The site on this ACB domain-containing protein, from a viral metagenome, posed a mixed chemical problem. Its helices and loops set leucine, alanine and tyrosine side chains among charged groups and exposed backbone, so a partner had to cover nonpolar surface without stranding the polar atoms beside it. All structures here were generated by a model, and the effects on binding were predicted from them, not measured.

Target sequence: MELNLEQQFQDYVALIKTKDPLPSDSDLLILYGLYKQSTQGDCNTPQPWSIQLAARARWDAWYKNYGMDRNVAMEKYIEKVNELMDEQNGGQ

Starting 89-residue minibinder: MKKKLEAVLKYLSDEIIEALSNGDEKAIKEFIKFQAKNNISLDDLYNIAKDVFNEIGDIELAIILLLLIKYFKKNYSPEEIETGEPKFQ

The binder's fourth helix lay along the target's stretch from I16 to P23, and its fifth helix faced the target's D25, L28, L29, Y32 and R58. Binder S21, in the second helix, met the backbone of target A54 and A55. Each mutant was made from the current lead, initially the starting design, and compared with it. All mutations were in the binder.

The first mutant changed F to Y at position 53 and L to Q at position 67. The phenylalanine, in the fourth helix, had rested among target I16, K17, L22, P23 and L28, and the leucine, in the fifth, against target D25 and A54. The mutant was predicted to bind worse and was set aside. It could not be placed reliably on the target. Both mutations added polar groups to nonpolar side chains, and either may have been costly to bury.

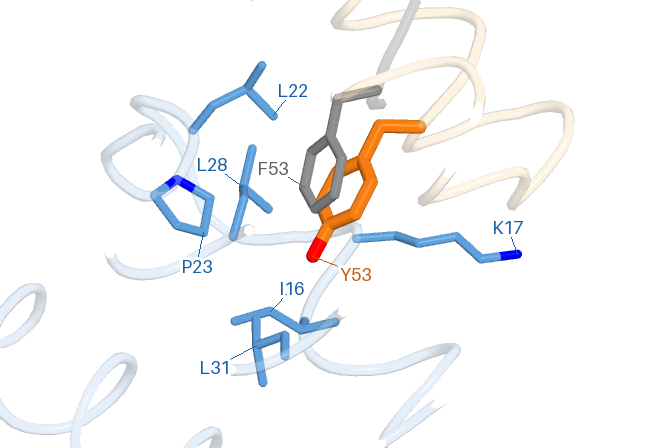
F to Y at binder position 53, with the old side chain gray, the new one orange and target residues, including I16, L22 and L28, blue. Throughout, dashed lines are the polar contacts of just the one model drawn; a bond that most other predictions lack is treated as absent in the text.

G to T at position 23 was paired with N to Q at position 54. The loop glycine had only grazed target L53, while the asparagine had hydrogen-bonded to the backbone of target K17 and K19. Predicted to bind far more tightly, this mutant became the current lead. The threonine lay against target L53 and hydrogen-bonded to the backbone of I51 and L53, and the glutamine kept the asparagine's bonds. Binder N22 gained a hydrogen bond to target Q52, although binder I64 left target A54. Better anchoring of the loop was a plausible cause, but the two mutations were not separated.

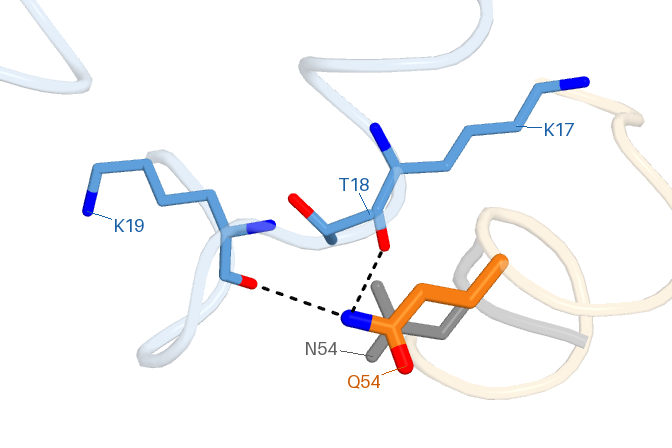
N to Q at binder position 54, beside target K17, T18 and K19.

Next came Y to R at position 46 and I to V at position 63. The tyrosine had covered target L22, and the isoleucine had touched target L28, L29, Y32 and R58. The pair was predicted to be very harmful and was dropped. The arginine found no lasting partner, and the shorter valine no longer reached Y32. Binder E60 gained a salt bridge to target K36, while binder S21 lost a bond to the target's A55 backbone. The new charge pair apparently could not offset the lost nonpolar cover.

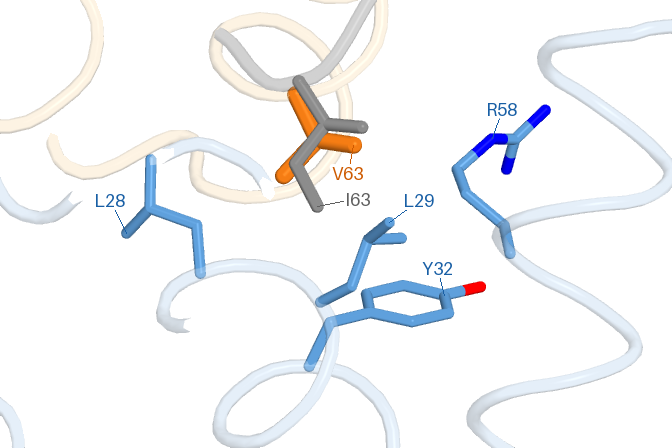
I to V at binder position 63, with target L28, L29, Y32 and R58.

Another mutant carried T to S at position 23 and I to G at position 59. The threonine had held the target's I51 and L53, and the isoleucine, in the fifth helix, had leaned on target Y32. Binding was predicted to be much weaker, so the lead stood. No dependable arrangement of the complex emerged. Serine retained the hydroxyl but lacked the methyl group, and glycine both removed a side chain and may have loosened the helix.

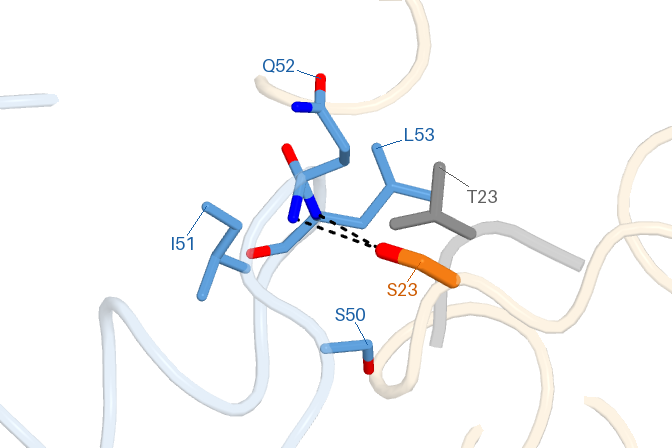
T to S at binder position 23, near target I51, Q52 and L53.

F to L at position 53 was tested with E to L at position 60. The phenylalanine had sat against target I16, K17, L22 and L28, and the glutamate had formed a hydrogen bond with target Y32 and a salt bridge with R58. This combination was predicted to bind far worse and was not kept. Its placement was uncertain. Leucine could supply neither of the glutamate's polar interactions, and it may have underfilled the space left by the ring.

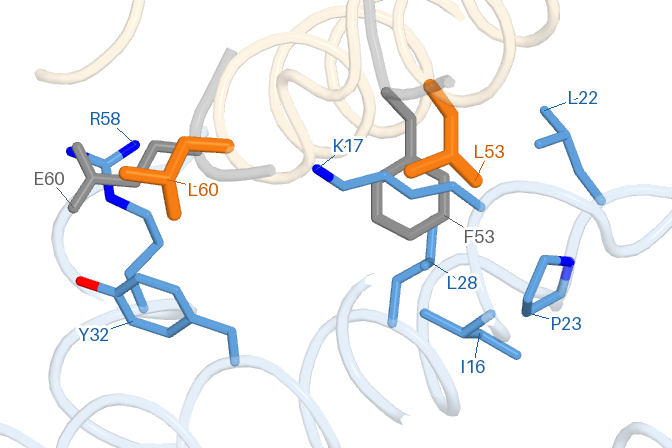
F to L at binder position 53 and E to L at position 60, with target residues including I16, L22, L28, Y32 and R58.

S to M at position 21 accompanied A to I at position 49. The serine had hydrogen-bonded to target R58 and to the backbone of A54 and A55, whereas the alanine had scarcely reached target L22. The predicted effect was strongly harmful, and both were discarded. The isoleucine did meet L22, but the methionine kept only a backbone bond to A55. Binder T23 lost its packing against target L53, and binder I59 and E60 lost contacts with target Y32, suggesting that the added bulk had shifted the interface.

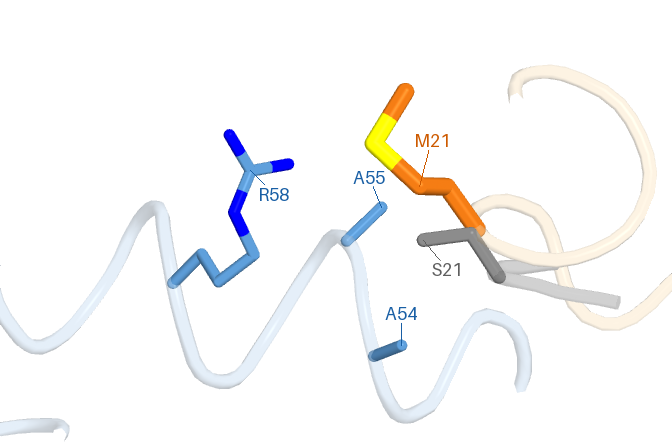
S to M at binder position 21, beside target A54, A55 and R58.

The same serine, bonded to target A54, A55 and R58, was changed in a mutant combining S to W at position 21 with L to F at position 66. The leucine, in the fifth helix, had touched target L22 and D25. Much weaker binding was predicted, leaving the lead in place. The model gave no trustworthy complex, possibly because one or both aromatic rings were too large for closely fitted positions.

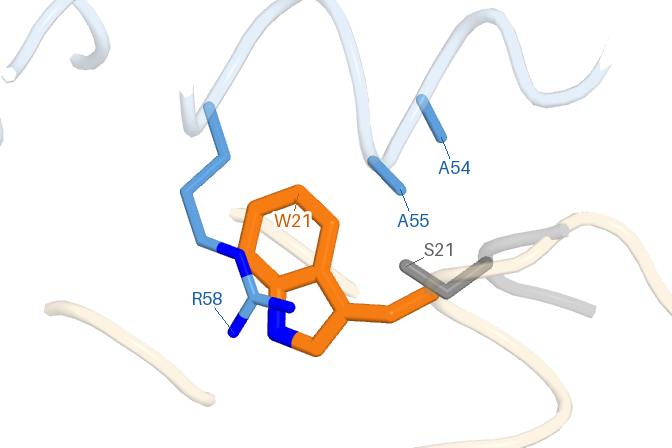
S to W at binder position 21, with target A54, A55 and R58.

S to I at position 21 and I to V at position 64 altered two neighbors of target R58, which the serine had hydrogen-bonded and the isoleucine had rested against. The mutant was predicted to bind far worse and was rejected. The new isoleucine touched target A54 and A55 without the serine's hydrogen bonds, and the valine hardly reached R58. Bonds from binder N22 to target Q52 and from binder T23 to target I51 also disappeared. Nonpolar contact seemed a poor substitute for this polar network.

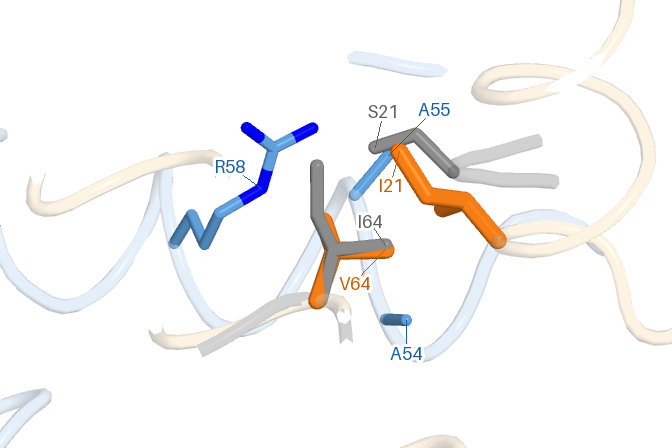
S to I at binder position 21 and I to V at position 64, near target A54, A55 and R58.

F to R at position 53 was combined with E to P at position 60, replacing the ring beside target I16, L22 and L28 and the carboxylate that engaged target Y32 and R58. These mutations were predicted to be severely harmful and went no further. The binding geometry was left unresolved. Arginine would bring a charge to a largely nonpolar patch, while proline would remove the salt bridge and could strain the helix.

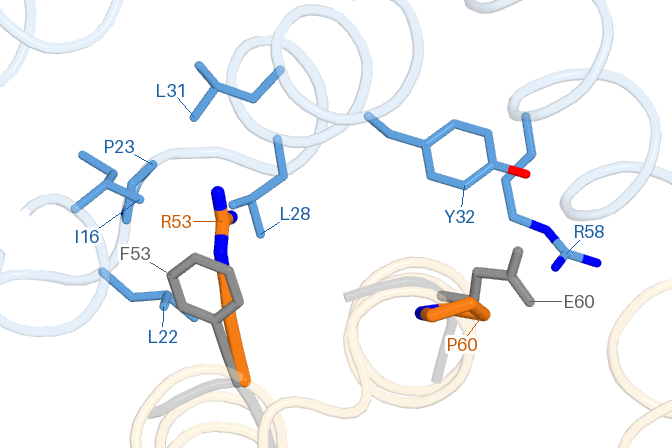
F to R at binder position 53 and E to P at position 60, overlaid on the earlier design's pose, with target residues including L22, L28, Y32 and R58.

Two mutations in the fifth helix followed, I to M at position 59 and F to M at position 72. The isoleucine had touched target Y32, and the phenylalanine had made no persistent contact with the target. This mutant was predicted to bind more tightly and took over as the current lead. Binder M59 reached target L31 as well as Y32, while M72 stayed clear of the interface. The longer, flexible side chain at 59 may have helped, though an indirect effect from 72 was equally possible.

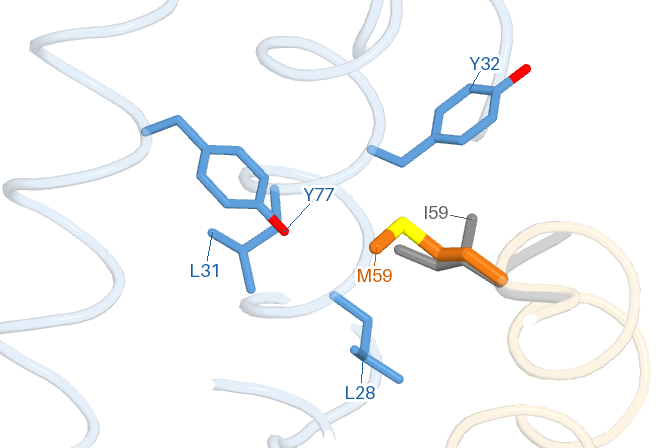
I to M at binder position 59, among target L28, L31, Y32 and Y77.

S to D at position 21 was paired with E to Y at position 60. Both original residues had engaged target R58, the serine also bonding to the backbone of target A54 and A55 and the glutamate to Y32. The prediction was for much worse binding, and neither was retained. The aspartate formed a salt bridge with R58 and kept bonds to A55, but the backbone bond to A54 was gone. The tyrosine merely lay against R58, and binder Q54 and I64 lost their packing against target K17 and R58, respectively. Relocating the negative charge apparently did not replace the original network.

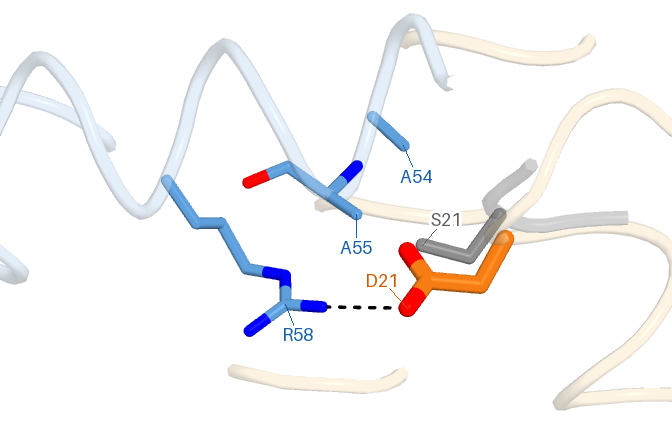
S to D at binder position 21, facing target A54, A55 and R58.

A further mutant changed I to A at position 63 and L to I at position 66. The isoleucine had spanned target L28, L29, Y32 and R58, and the leucine had met target L22 and D25. It was predicted to bind far more weakly and was abandoned. With no reliable complex to inspect, the likely explanations were a cavity left by the alanine or a poor fit for isoleucine's different branching.

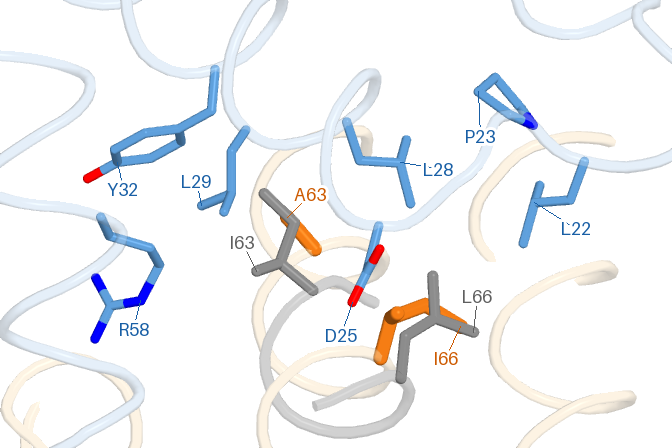
L to I at binder position 66 and I to A at position 63, with target residues including L22, D25, L28, L29 and Y32.

S to T at position 77, in a loop, and T to K at position 83, in the sixth helix, replaced residues that had no regular contact with the target. The pair was predicted to be harmless but offered no gain, so the lead was unchanged. Neither new residue engaged the target, consistent with the neutral result.

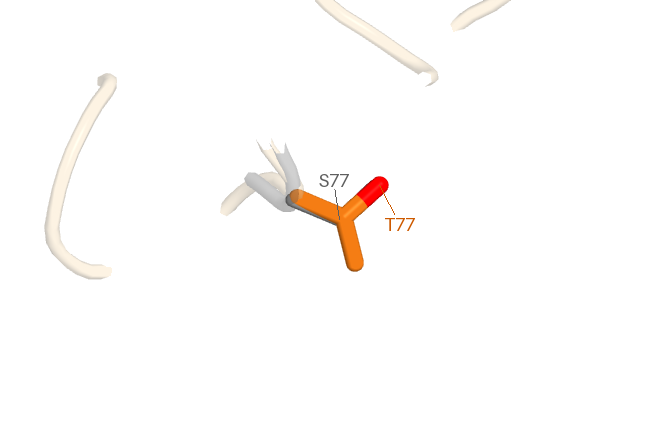
S to T at binder position 77, with no target residue close enough to be drawn.

S to T at position 77 was also tried with E to K at position 6, in the first helix. Again, both original residues lay outside the interface. This mutant was predicted to bind better and became the current lead. The new residues remained out of contact, so the interface did not explain the gain. The preceding result pointed toward the lysine, perhaps through overall charge or helix stability, but it was never tested alone.

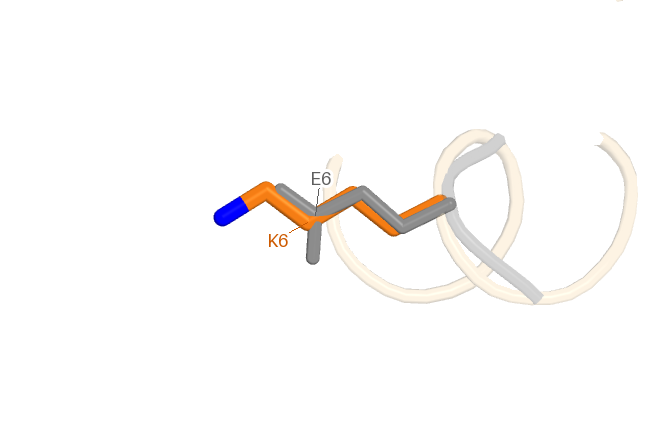
E to K at binder position 6, with no target residue near enough to be shown.

M to P at position 59 and K to R at position 70 replaced the methionine against target L31 and Y32 and the lysine that formed a salt bridge with target D25. The mutations were predicted to be very harmful and were not adopted. The complex could not be modelled with confidence. Since arginine preserved the charge, proline's shorter reach and backbone constraint were the likelier cause, though this was not established.

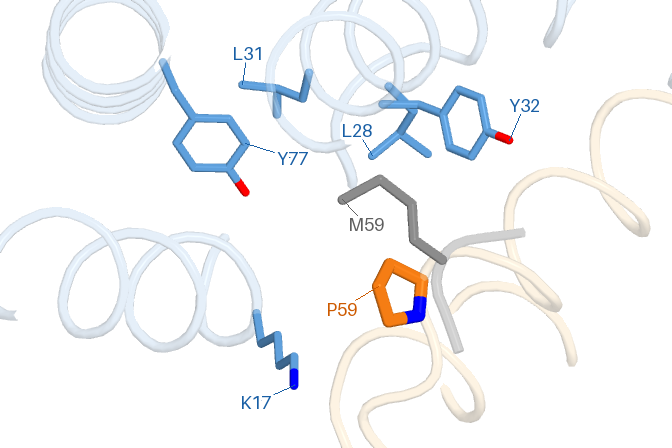
M to P at binder position 59, near target L28, L31 and Y32.

A to L at position 7 was introduced with M to I at position 59. The alanine had been away from the interface, and the methionine had touched target L31 and Y32. Predicted binding was essentially unchanged, and the lead was kept. The leucine did not engage the target, while the isoleucine met target L28 and Y32, and binder E60 added packing against target R58. Either aliphatic residue seemed to serve at 59, which cautioned against crediting methionine alone for the earlier gain.

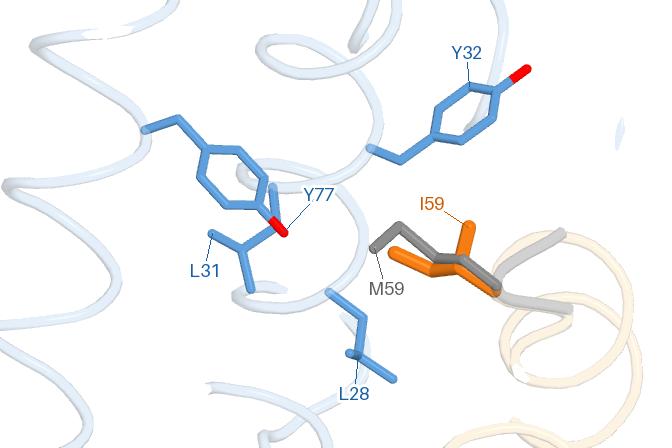
M to I at binder position 59, with target L28, L31, Y32 and Y77.

M to F at position 59 came with L to R at position 66. The methionine had lain against target L31 and Y32, and the leucine against target L22 and D25. The mutant was predicted to bind much worse and was set aside. The phenylalanine additionally reached target Y35, and the arginine touched L28, bonded to the P23 backbone and formed a salt bridge with D25. However, binder K70 lost its own bridge to D25, binder Y46 and position 66 both left target L22, and binder I63 left target L28. The new contacts appeared to displace more valuable ones.

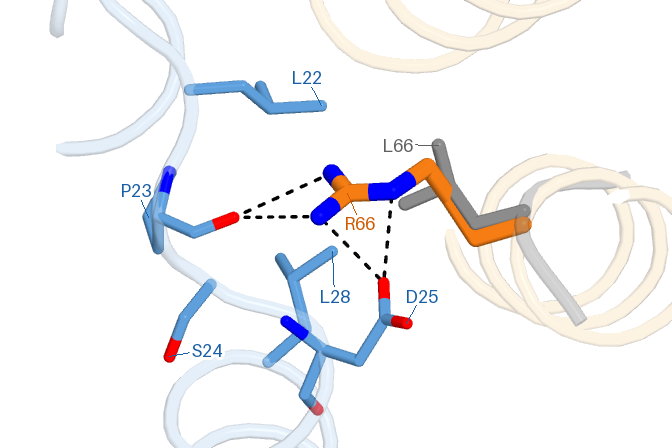
L to R at binder position 66, beside target L22, P23, D25 and L28.

T to G at position 23 and Q to N at position 54 restored the starting residues. The threonine had bonded to the backbone of target I51 and L53, and the glutamine to that of K17 and K19, while also resting against K17. This reversal was predicted to be very harmful and was rejected. The glycine only brushed target Q52 and L53, and the asparagine kept the hydrogen bonds but not the packing. Binder N22 lost its bond to target Q52, and binder I63 left target R58, while binder I64 regained target A54. This supported the value of the pair, with the larger contact changes around the loop.

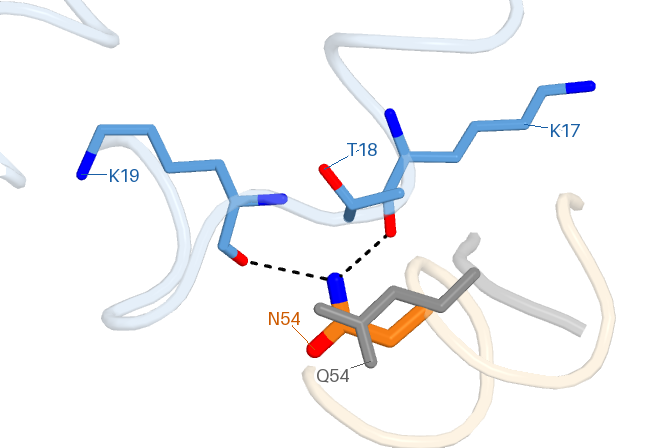
Q to N at binder position 54, next to target K17, T18 and K19.

Q to R at position 54 was combined with I to S at position 56, both in the fourth helix. The glutamine had bonded to the backbone of target K17 and K19, and the isoleucine had lacked a consistent target partner. Weaker binding was predicted, so the lead remained. The arginine exchanged the backbone bonds for a salt bridge with target D20, the serine just grazed K17, and binder E60 added packing against target R58. An exposed charge pair may have been worth less than the amide's bonds, or losing the isoleucine may have weakened the binder's fold.

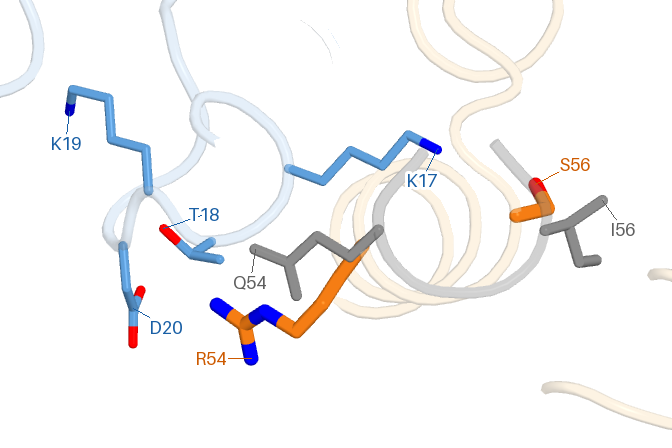
Q to R at binder position 54 and I to S at position 56, near target K17, T18, K19 and D20.

The best design overall carried E to K at position 6, G to T at 23, N to Q at 54, I to M at 59, F to M at 72 and S to T at 77. It was predicted to bind far more tightly than the starting design, and its interface was modelled with confidence.

Final sequence: MKKKLKAVLKYLSDEIIEALSNTDEKAIKEFIKFQAKNNISLDDLYNIAKDVFQEIGDMELAIILLLLIKYMKKNYTPEEIETGEPKFQ

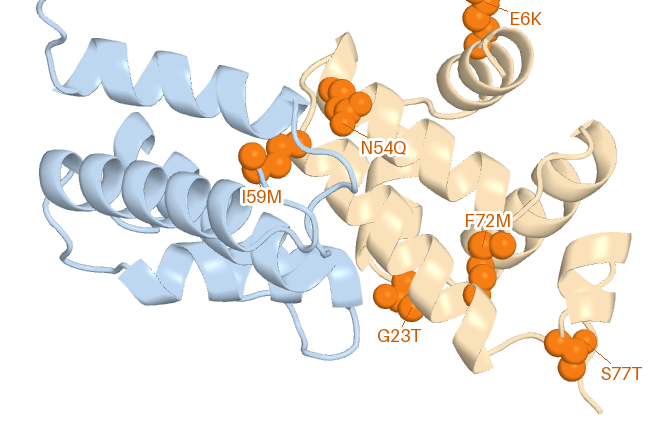
The whole final complex, with the target pale blue, the binder pale orange and the side chains that differ from the start as orange spheres.

Overall, the predictions favored a nonpolar center bordered by precisely placed polar groups, although paired mutations left individual contributions uncertain. At the center, they favored binder F53 against target I16, L22 and L28, I63 against target L28, L29 and Y32, Y46 and L66 over target L22, L67 near target A54, and methionine or isoleucine at 59 against target Y32. At the border, they favored a small serine at 21 for the target's A54 and A55 backbone and R58, and threonine at 23 for the I51 and L53 backbone, together with glutamine at 54 for the K17 and K19 backbone. Binder E60 paired with target Y32 and R58, and binder K50 and K70 complemented target D20 and D25.

The predictions disfavored mutants with bulk or charge at 21, smaller side chains at 63, replacements for F53 or E60, or glycine or proline in the fifth helix. They also disfavored new salt bridges obtained at the expense of existing nonpolar contacts or backbone hydrogen bonds.